Student: How does an antibody grip a site where exposed hydrophobic side chains lie among charges of both signs? That is the problem posed by the GapA-binding peptide SR1P from Bacillaceae.

The target sequence is: MEANKKWLSIPKEIRSELINNVFCRNCSDVVAIESFTIEDNQFGIVLKGKCQQCGHAVARVIESE

The starting antibody Fv is: VH: QITLKESGPTLVKPTQTLTLTCTFSGFELTDLQPHLSWIRQPPGKALEWLALIMDDGRKHNNPSLKSRLTVTKDTSKNQVVLTMTNMDPVDTATYYCARALQVTIFDYWGQGTLVTVSS VL: DIQMTQSPSSLSTSVGDRVTITCRASQGIGKTLAWYQQKPGKAPKLLIYERKRLQSGVASRFSGSGSGTDFTFTISSLQPEDVATYFCQQFRRMLYTFGQGTKLEIK

The two are predicted to dock like this:
């Protein structure tokens, strides 16, 4: 399944929460991710983008069942 | 399957240094190196976070114990090692190794090892 | 530091009953709250993360809600295997804080 299809299969409200719960190593806290791409992972998908607060690269793995 | 197992001494005398090893497996099924953490639980008390070592080797210690804790990782052996100096009877606890999913939560835990500190 | 206060500290109820446990944070923590189950002699098991998201393989009778400082964990219909201690956990600024736990028993 294409990574974008997996992402869009997640309800919109949940997608909104996921993008606001990404750890940033530079901020040492949970931030919003922006300008992100969606990639396949063998257990789900990965969001890769930038920290809204500081601009550093961040990623979040979303594992599927 | 993802597993973690703590190993090391179960009895330590006051002032001695505790060294615990976490051996993990099953992570080869992902593209990501794990973030690993040490957490302890004194008998009948709440869990207390000790330290985290990230997939890239960055380390974070609980500030209340910072100078006493050292965490290292040997990726060739799938091991993380916790060293805790100057042990005291109040440090008697079950020590757990856990995977820190997205840094924020602990989704897989070892069975824990009870470490008793007494003379 | 952010402190997490759970209530009640213990609870005894019947199979099939609805169970509600609360955690209160000493200051706002957003949505980075998790709930764990711990049975005697065992490690904690993650049930719920990001206040309401169910971990894979966890029964749907478990749920979570809340935001800011007040969070609620619910078992819709208590089962015998749910006898355990339940903990909340928060994360902010590289600090993890756990609640003191709620011991759940069956009458």
């Amino acid at each position: 399944m294409e990574a974008n299809k997996k992402w869009l299969s997640i309800p919109k409200e949940i997608r909104s929460e996921l993008i606001n719960n990404v750890f940033c190593r530079n901020c040492s806290d949970v931030v919003a991710i922006e300008s992100f791409t969606i990639e396949d992972n063998q257990f789900g998908i990965v969001l890769k983008g930038k920290c809204q607060q500081c601009g550093h690269a961040v990623a979040r793995v979303i594992e599927s069942e | 399957q993802i597993t973690l197992k703590e190993s090391g001494p179960t009895l330590v005398k006051p002032t001695q240094t505790l060294t615990l090893t976490c051996t993990f497996s099953g992570f080869e099924l992902t593209d990501l190196q794990p973030h690993l953490s040490w957490i302890r639980q004194p008998p009948g008390k709440a869990l207390e976070w000790l330290a985290l070592i990230m997939d890239d080797g960055r380390k974070h210690n609980n500030p209340s114990l910072k100078s006493r804790l050292t965490v290292t990782k040997d990726t060739s052996k799938n091991q993380v090692v916790l060293t805790m100096t100057n042990m005291d009877p109040v440090d008697t606890a079950t020590y757990y190794c856990a995977r820190a999913l997205q840094v924020t939560i602990f989704d897989y835990w070892g069975q824990g090892t009870l470490v008793t500190v007494s003379s | 530091d952010i402190q997490m206060t759970q209530s009640p500290s213990s609870l005894s109820t019947s199979v099939g009953d609805r169970v509600t446990i609360t955690c209160r944070a000493s200051q706002g923590i957003g949505k980075t709250l998790a709930w764990y189950q711990q049975k005697p002699g065992k490690a904690p098991k993650l049930l719920i993360y990001e206040r309401k998201r169910l971990q894979s393989g966890v029964a749907s009778r478990f749920s979570g809600s809340g935001s800011g400082t007040d969070f609620t964990f619910t078992i819709s219909s208590l089962q015998p295997e749910d006898v355990a201690t339940y903990f909340c956990q928060q994360f902010r600024r590289m600090l993890y804080t756990f609640g003191q736990g709620t011991k759940l028993e069956i009458k």

Tutor: It has to cover the greasy surface without leaving charges stranded. All structures and binding effects here are computed estimates that await experimental testing. Numbering is sequential along each chain. Binder residues carry HC or LC, for heavy or light chain, and unlabelled residues are the target's.

Student: HC Gln33, in CDR-H1, has no stable contact. Does HC Q33E weaken the interaction?

Tutor: No, the predicted interaction is essentially unaffected. The glutamate only grazes Ala59 and Val61, which offer no charge partner. The start remains the running best.

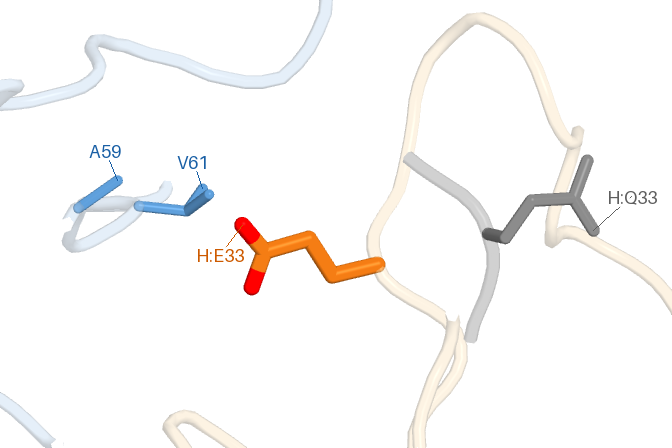
HC Q33E near Ala59 and Val61, with the old side chain gray, the new one orange and target residues blue. The close-ups each come from a single predicted structure, whose polar contacts are dashed; the discussion ignores those that don't recur across predictions.

Student: LC Lys52, in CDR-L2, forms a salt bridge with Glu17. Characterise the effect of LC K52F.

Tutor: Favourable: predicted binding improves, and this becomes the running best. The phenylalanine lies against Ile14 and Glu17, though HC Leu32 leaves Val61. Covering Ile14 may help, as may shedding a positive charge between two arginines.

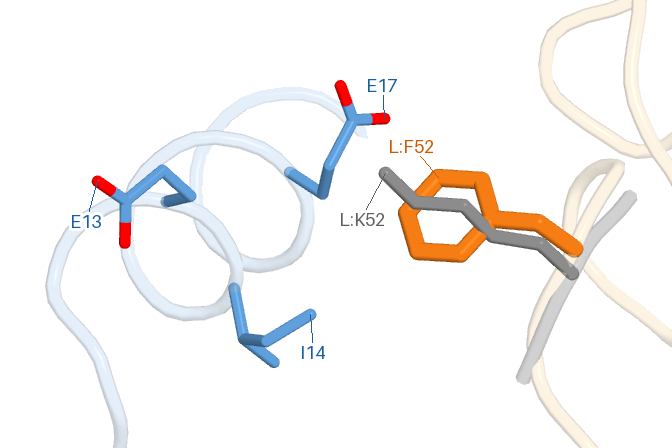
LC K52F with Glu13, Ile14 and Glu17.

Student: LC Glu50 touches Asn21 and pairs with Arg60. What is the expected outcome of LC E50Y?

Tutor: Probably diminished binding, so the glutamate stays. Tyrosine still meets Asn21, but the salt bridge goes, the pose shifts, and hydrogen bonds to Val61 and Asp29 disappear. The charge pair may help position the antibody.

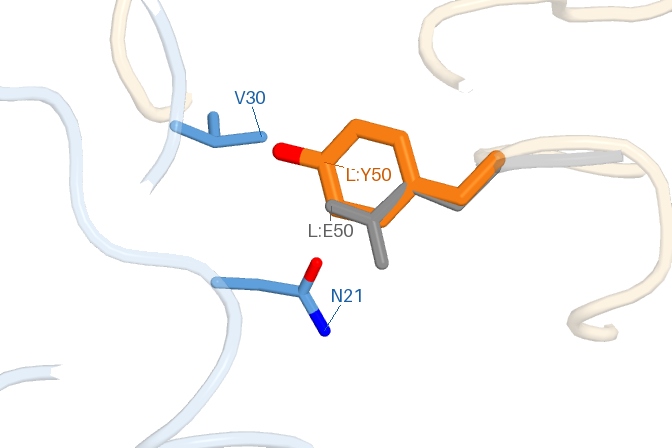
LC E50Y with Asn21 and Val30, the old binder laid onto the new pose.

Student: HC Gln102, in CDR-H3, touches Arg60 and hydrogen-bonds to the Val61 backbone, while LC Arg53 sits near the like-charged Arg60. Do HC Q102N and LC R53I together weaken the interaction?

Tutor: No, the modelled interaction tightens, and both join the running best. Asparagine keeps those contacts and also rests against Val61. Isoleucine meets Ile14, Glu17 and Leu18, although LC Phe52 leaves Ile14 and LC Met94 loses its hydrogen bond to Ser28. Trading repulsion for hydrophobic contact plausibly helps, but neither replacement can take sole credit.

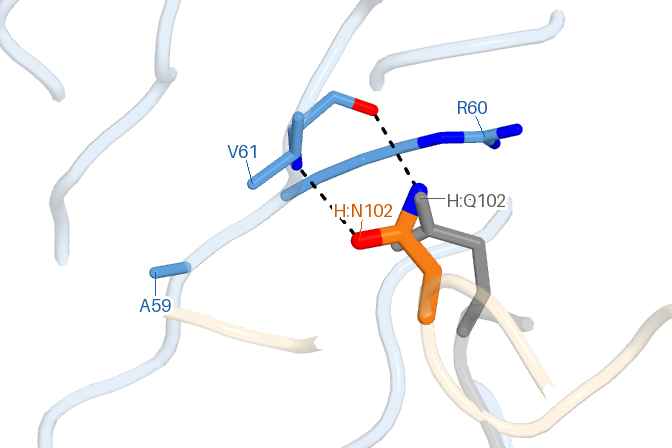
HC Q102N with Ala59, Arg60 and Val61.

Student: HC Asp31 just brushes Gln42. How would you characterise HC D31Y?

Tutor: Neutral: computed binding is unaltered, and the running best stands. Tyrosine reaches Asn41, a contact that apparently adds little.

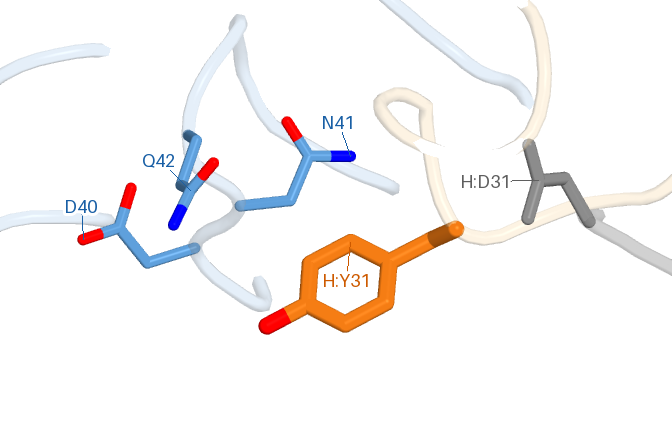
HC D31Y with Asp40, Asn41 and Gln42, the old binder laid onto the new pose.

Student: HC Asn102 touches Arg60 and Val61 and bonds to the latter's backbone. LC Ser56 touches and hydrogen-bonds to Glu65. What is expected from HC N102L with LC S56R?

Tutor: Probably weaker binding, so neither is kept. Leucine retains only Arg60, while the arginine touches Glu65 and bonds to its backbone. Elsewhere, HC Arg58 nears the like-charged Arg25 and LC Ile53 leaves Leu18. A leucine side chain cannot hydrogen-bond to Val61, a plausible cost, though the pairing leaves the blame uncertain.

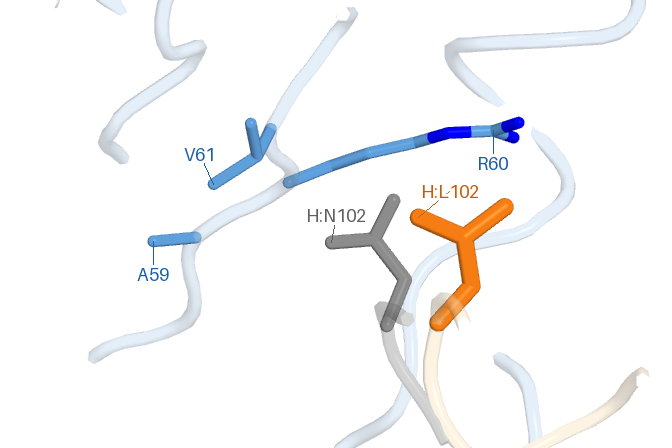
HC N102L with Ala59, Arg60 and Val61.

Student: HC Gly26 grazes Phe43, and HC Thr104 grazes Val30. Do HC G26A and HC T104I weaken the interaction?

Tutor: No, it is predicted to be essentially unaffected, and neither is carried forward. Alanine has no lasting contact, while isoleucine settles against Val30 with no evident net benefit.

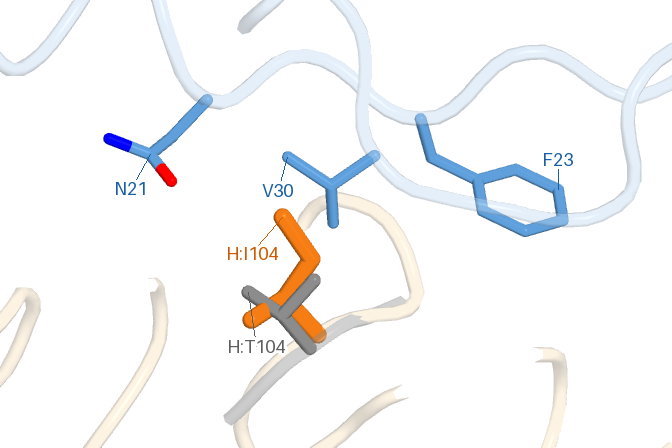
HC T104I with Asn21, Phe23 and Val30.

Student: LC Thr32, in CDR-L1, rests on Val30, and LC Arg92, in CDR-L3, pairs with Asp29. Characterise LC T32S with LC R92L.

Tutor: Neutral: modelled binding is unaltered, and the running best stays. Serine only skims Asn21, and leucine hardly reaches Asp29. The lost salt bridge may be worth little, as is common where water competes for the charges.

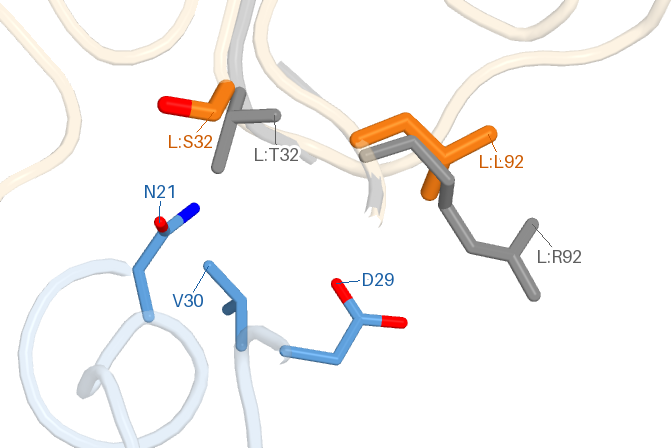
LC T32S and LC R92L with Asn21, Asp29 and Val30.

Student: LC Ile53 lies against Ile14, Glu17 and Leu18. What is the expected outcome of LC I53H?

Tutor: Probably diminished binding, so isoleucine stays. Histidine keeps only Ile14, and LC Glu50 loses touch with Glu17. This helical patch seems to prefer an aliphatic side chain to a polar ring.

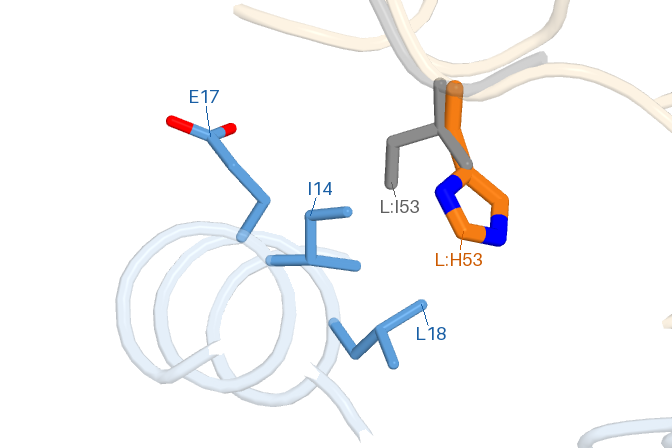
LC I53H with Ile14, Glu17 and Leu18.

Student: HC Pro34, in CDR-H1, makes no consistent contact. Does HC P34M weaken the interaction?

Tutor: No, the predicted interaction tightens, giving a new running best. Methionine and HC Asp31 both reach Phe43, and HC Leu32 meets Ala59, although HC Arg58 loses a hydrogen bond to Arg25 and LC Glu50 leaves Glu17. A flexible hydrophobic side chain probably suits the aromatic ring, and removing proline may let the loop adjust.

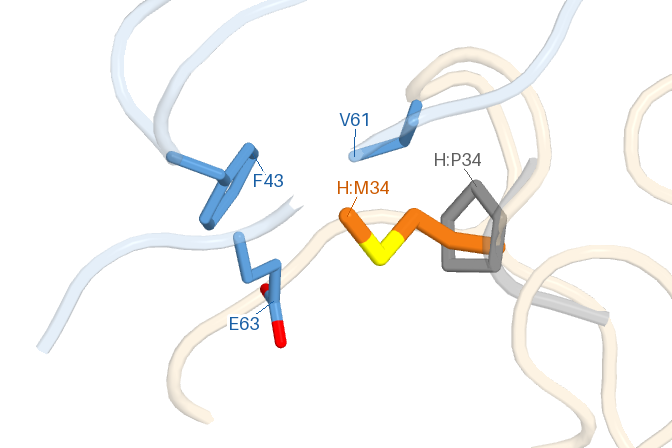
HC P34M with Phe43, Val61 and Glu63.

Student: LC Arg93 touches Asp29 and bonds to it through its own backbone. Characterise LC R93N.

Tutor: Neutral: computed binding is unaltered, so arginine stays. Asparagine loses the packing but keeps the hydrogen bond, presumably because that needs no particular side chain.

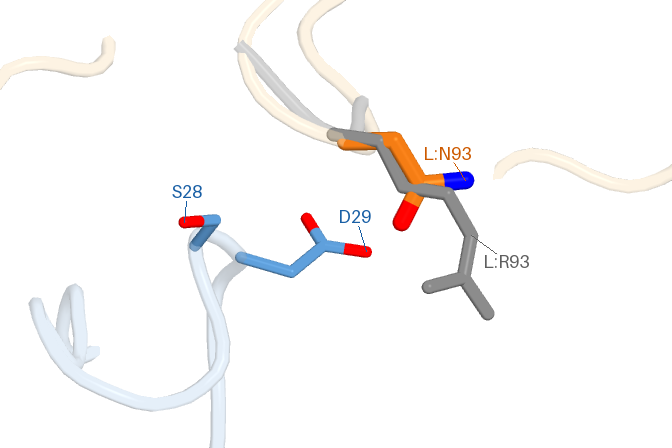
LC R93N with Ser28 and Asp29.

Student: LC Arg51 forms a salt bridge with Glu17, which LC Phe52 also touches. What is expected from LC R51G with LC F52Y?

Tutor: Probably unchanged binding, and neither is adopted. Glycine loses contact, while tyrosine meets Ile14 and Glu17 and bonds to the Glu13 backbone. LC Lys31 now pairs with Glu17, which may compensate.

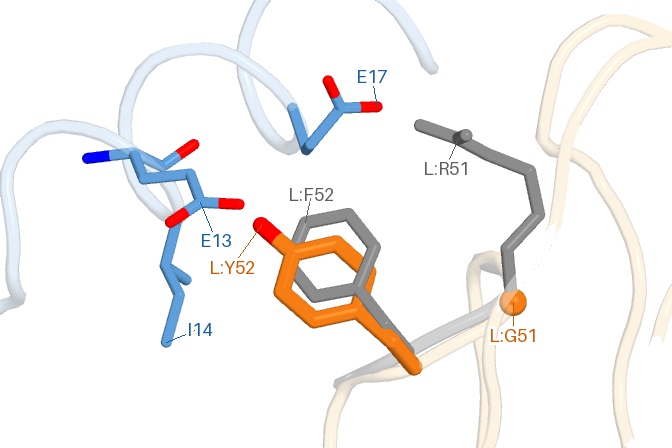
LC F52Y and LC R51G with Glu13, Ile14 and Glu17.

Student: In CDR-H3, HC Arg99 pairs with Glu63 and HC Val103 rests on Phe23. Do HC R99F and HC V103K weaken the interaction?

Tutor: Yes, predicted binding is far weaker, and both are dropped. Phenylalanine meets Phe43, around which contacts rearrange, and lysine lies against Phe23. Losing the salt bridge and placing a charge on a hydrophobic patch could each be costly, but this variant cannot separate them.

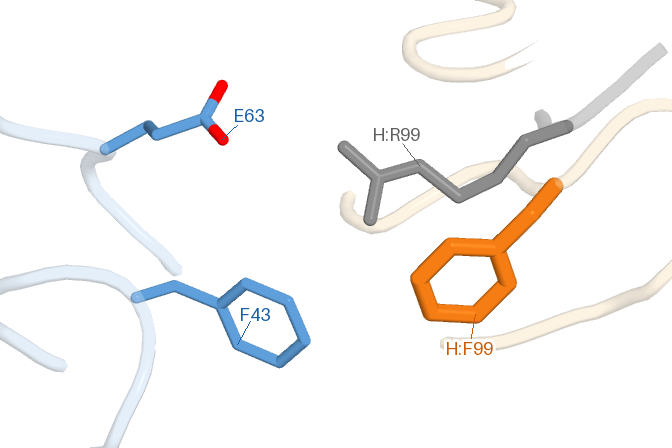
HC R99F with Phe43 and Glu63.

Student: HC Asp56, in CDR-H2, forms a salt bridge with Arg25. Characterise HC D56W.

Tutor: Neutral: modelled binding is unaltered, so aspartate stays. Tryptophan scarcely reaches Arg25, but HC Asp55 also pairs with that arginine and may suffice.

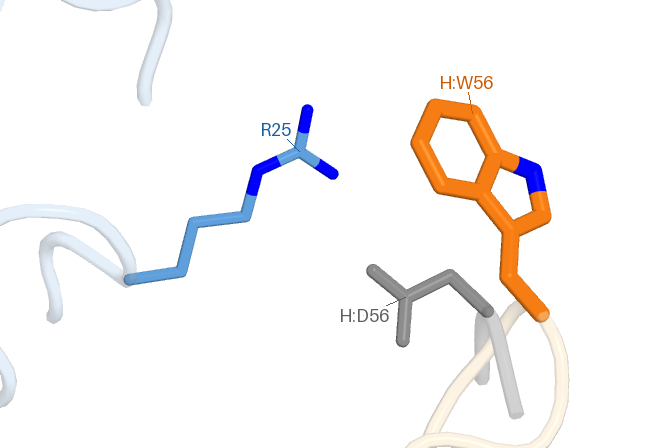
HC D56W with Arg25.

Student: HC Val103 touches Phe23, and LC Phe52 touches Glu17. What is the expected outcome of HC V103I with LC F52S?

Tutor: Probably unchanged binding, and the running best stands. Isoleucine keeps Phe23, serine has no stable contact, and LC Lys31 pairs with Glu17. The ring at LC position 52 seems dispensable here, perhaps because LC Ile53 now covers Ile14.

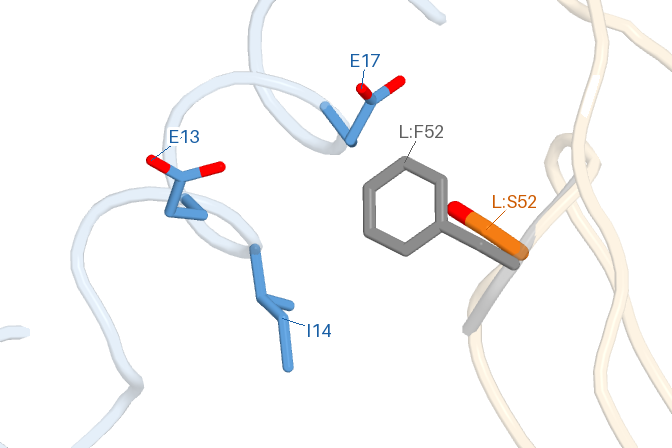
LC F52S with Glu13, Ile14 and Glu17.

Student: Which design is best overall?

Tutor: The one carrying LC K52F, LC R53I, HC Q102N and HC P34M. It is predicted to bind far better than the start, with a confidently modelled interface.

Its sequence is: VH: QITLKESGPTLVKPTQTLTLTCTFSGFELTDLQMHLSWIRQPPGKALEWLALIMDDGRKHNNPSLKSRLTVTKDTSKNQVVLTMTNMDPVDTATYYCARALNVTIFDYWGQGTLVTVSS VL: DIQMTQSPSSLSTSVGDRVTITCRASQGIGKTLAWYQQKPGKAPKLLIYERFILQSGVASRFSGSGSGTDFTFTISSLQPEDVATYFCQQFRRMLYTFGQGTKLEIK

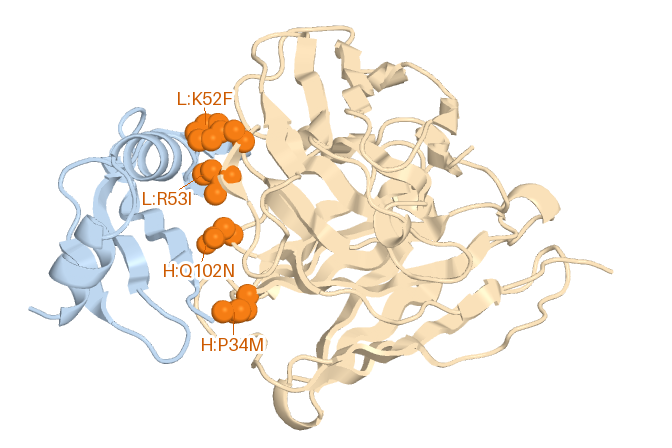
The whole final complex, with the target pale blue, the binder pale orange and side chains that differ from the start as orange spheres.

Student: What does this target want from a binder?

Tutor: The predictions favour hydrophobic cover in three places: an aliphatic LC Ile53 on the helix at Ile14, HC Met34 on Phe43, and HC Val103 with LC Phe91 around Phe23. At LC position 52, phenylalanine beats lysine, though other uncharged residues are tolerated in paired replacements.

Around those patches, they favour matched polar partners: acidic LC Glu50 for Arg60, basic HC Arg99 for Glu63, and an amide at HC position 102 for the Val61 backbone. The last two rest on paired replacements, so they are less certain. Individual salt bridges to Glu17, Arg25 and Asp29 appear more expendable.

The predictions argue against removing the acid that faces Arg60 or putting a polar ring at LC position 53, and more tentatively against a charge on Phe23. An extra contact alone does not guarantee better predicted binding.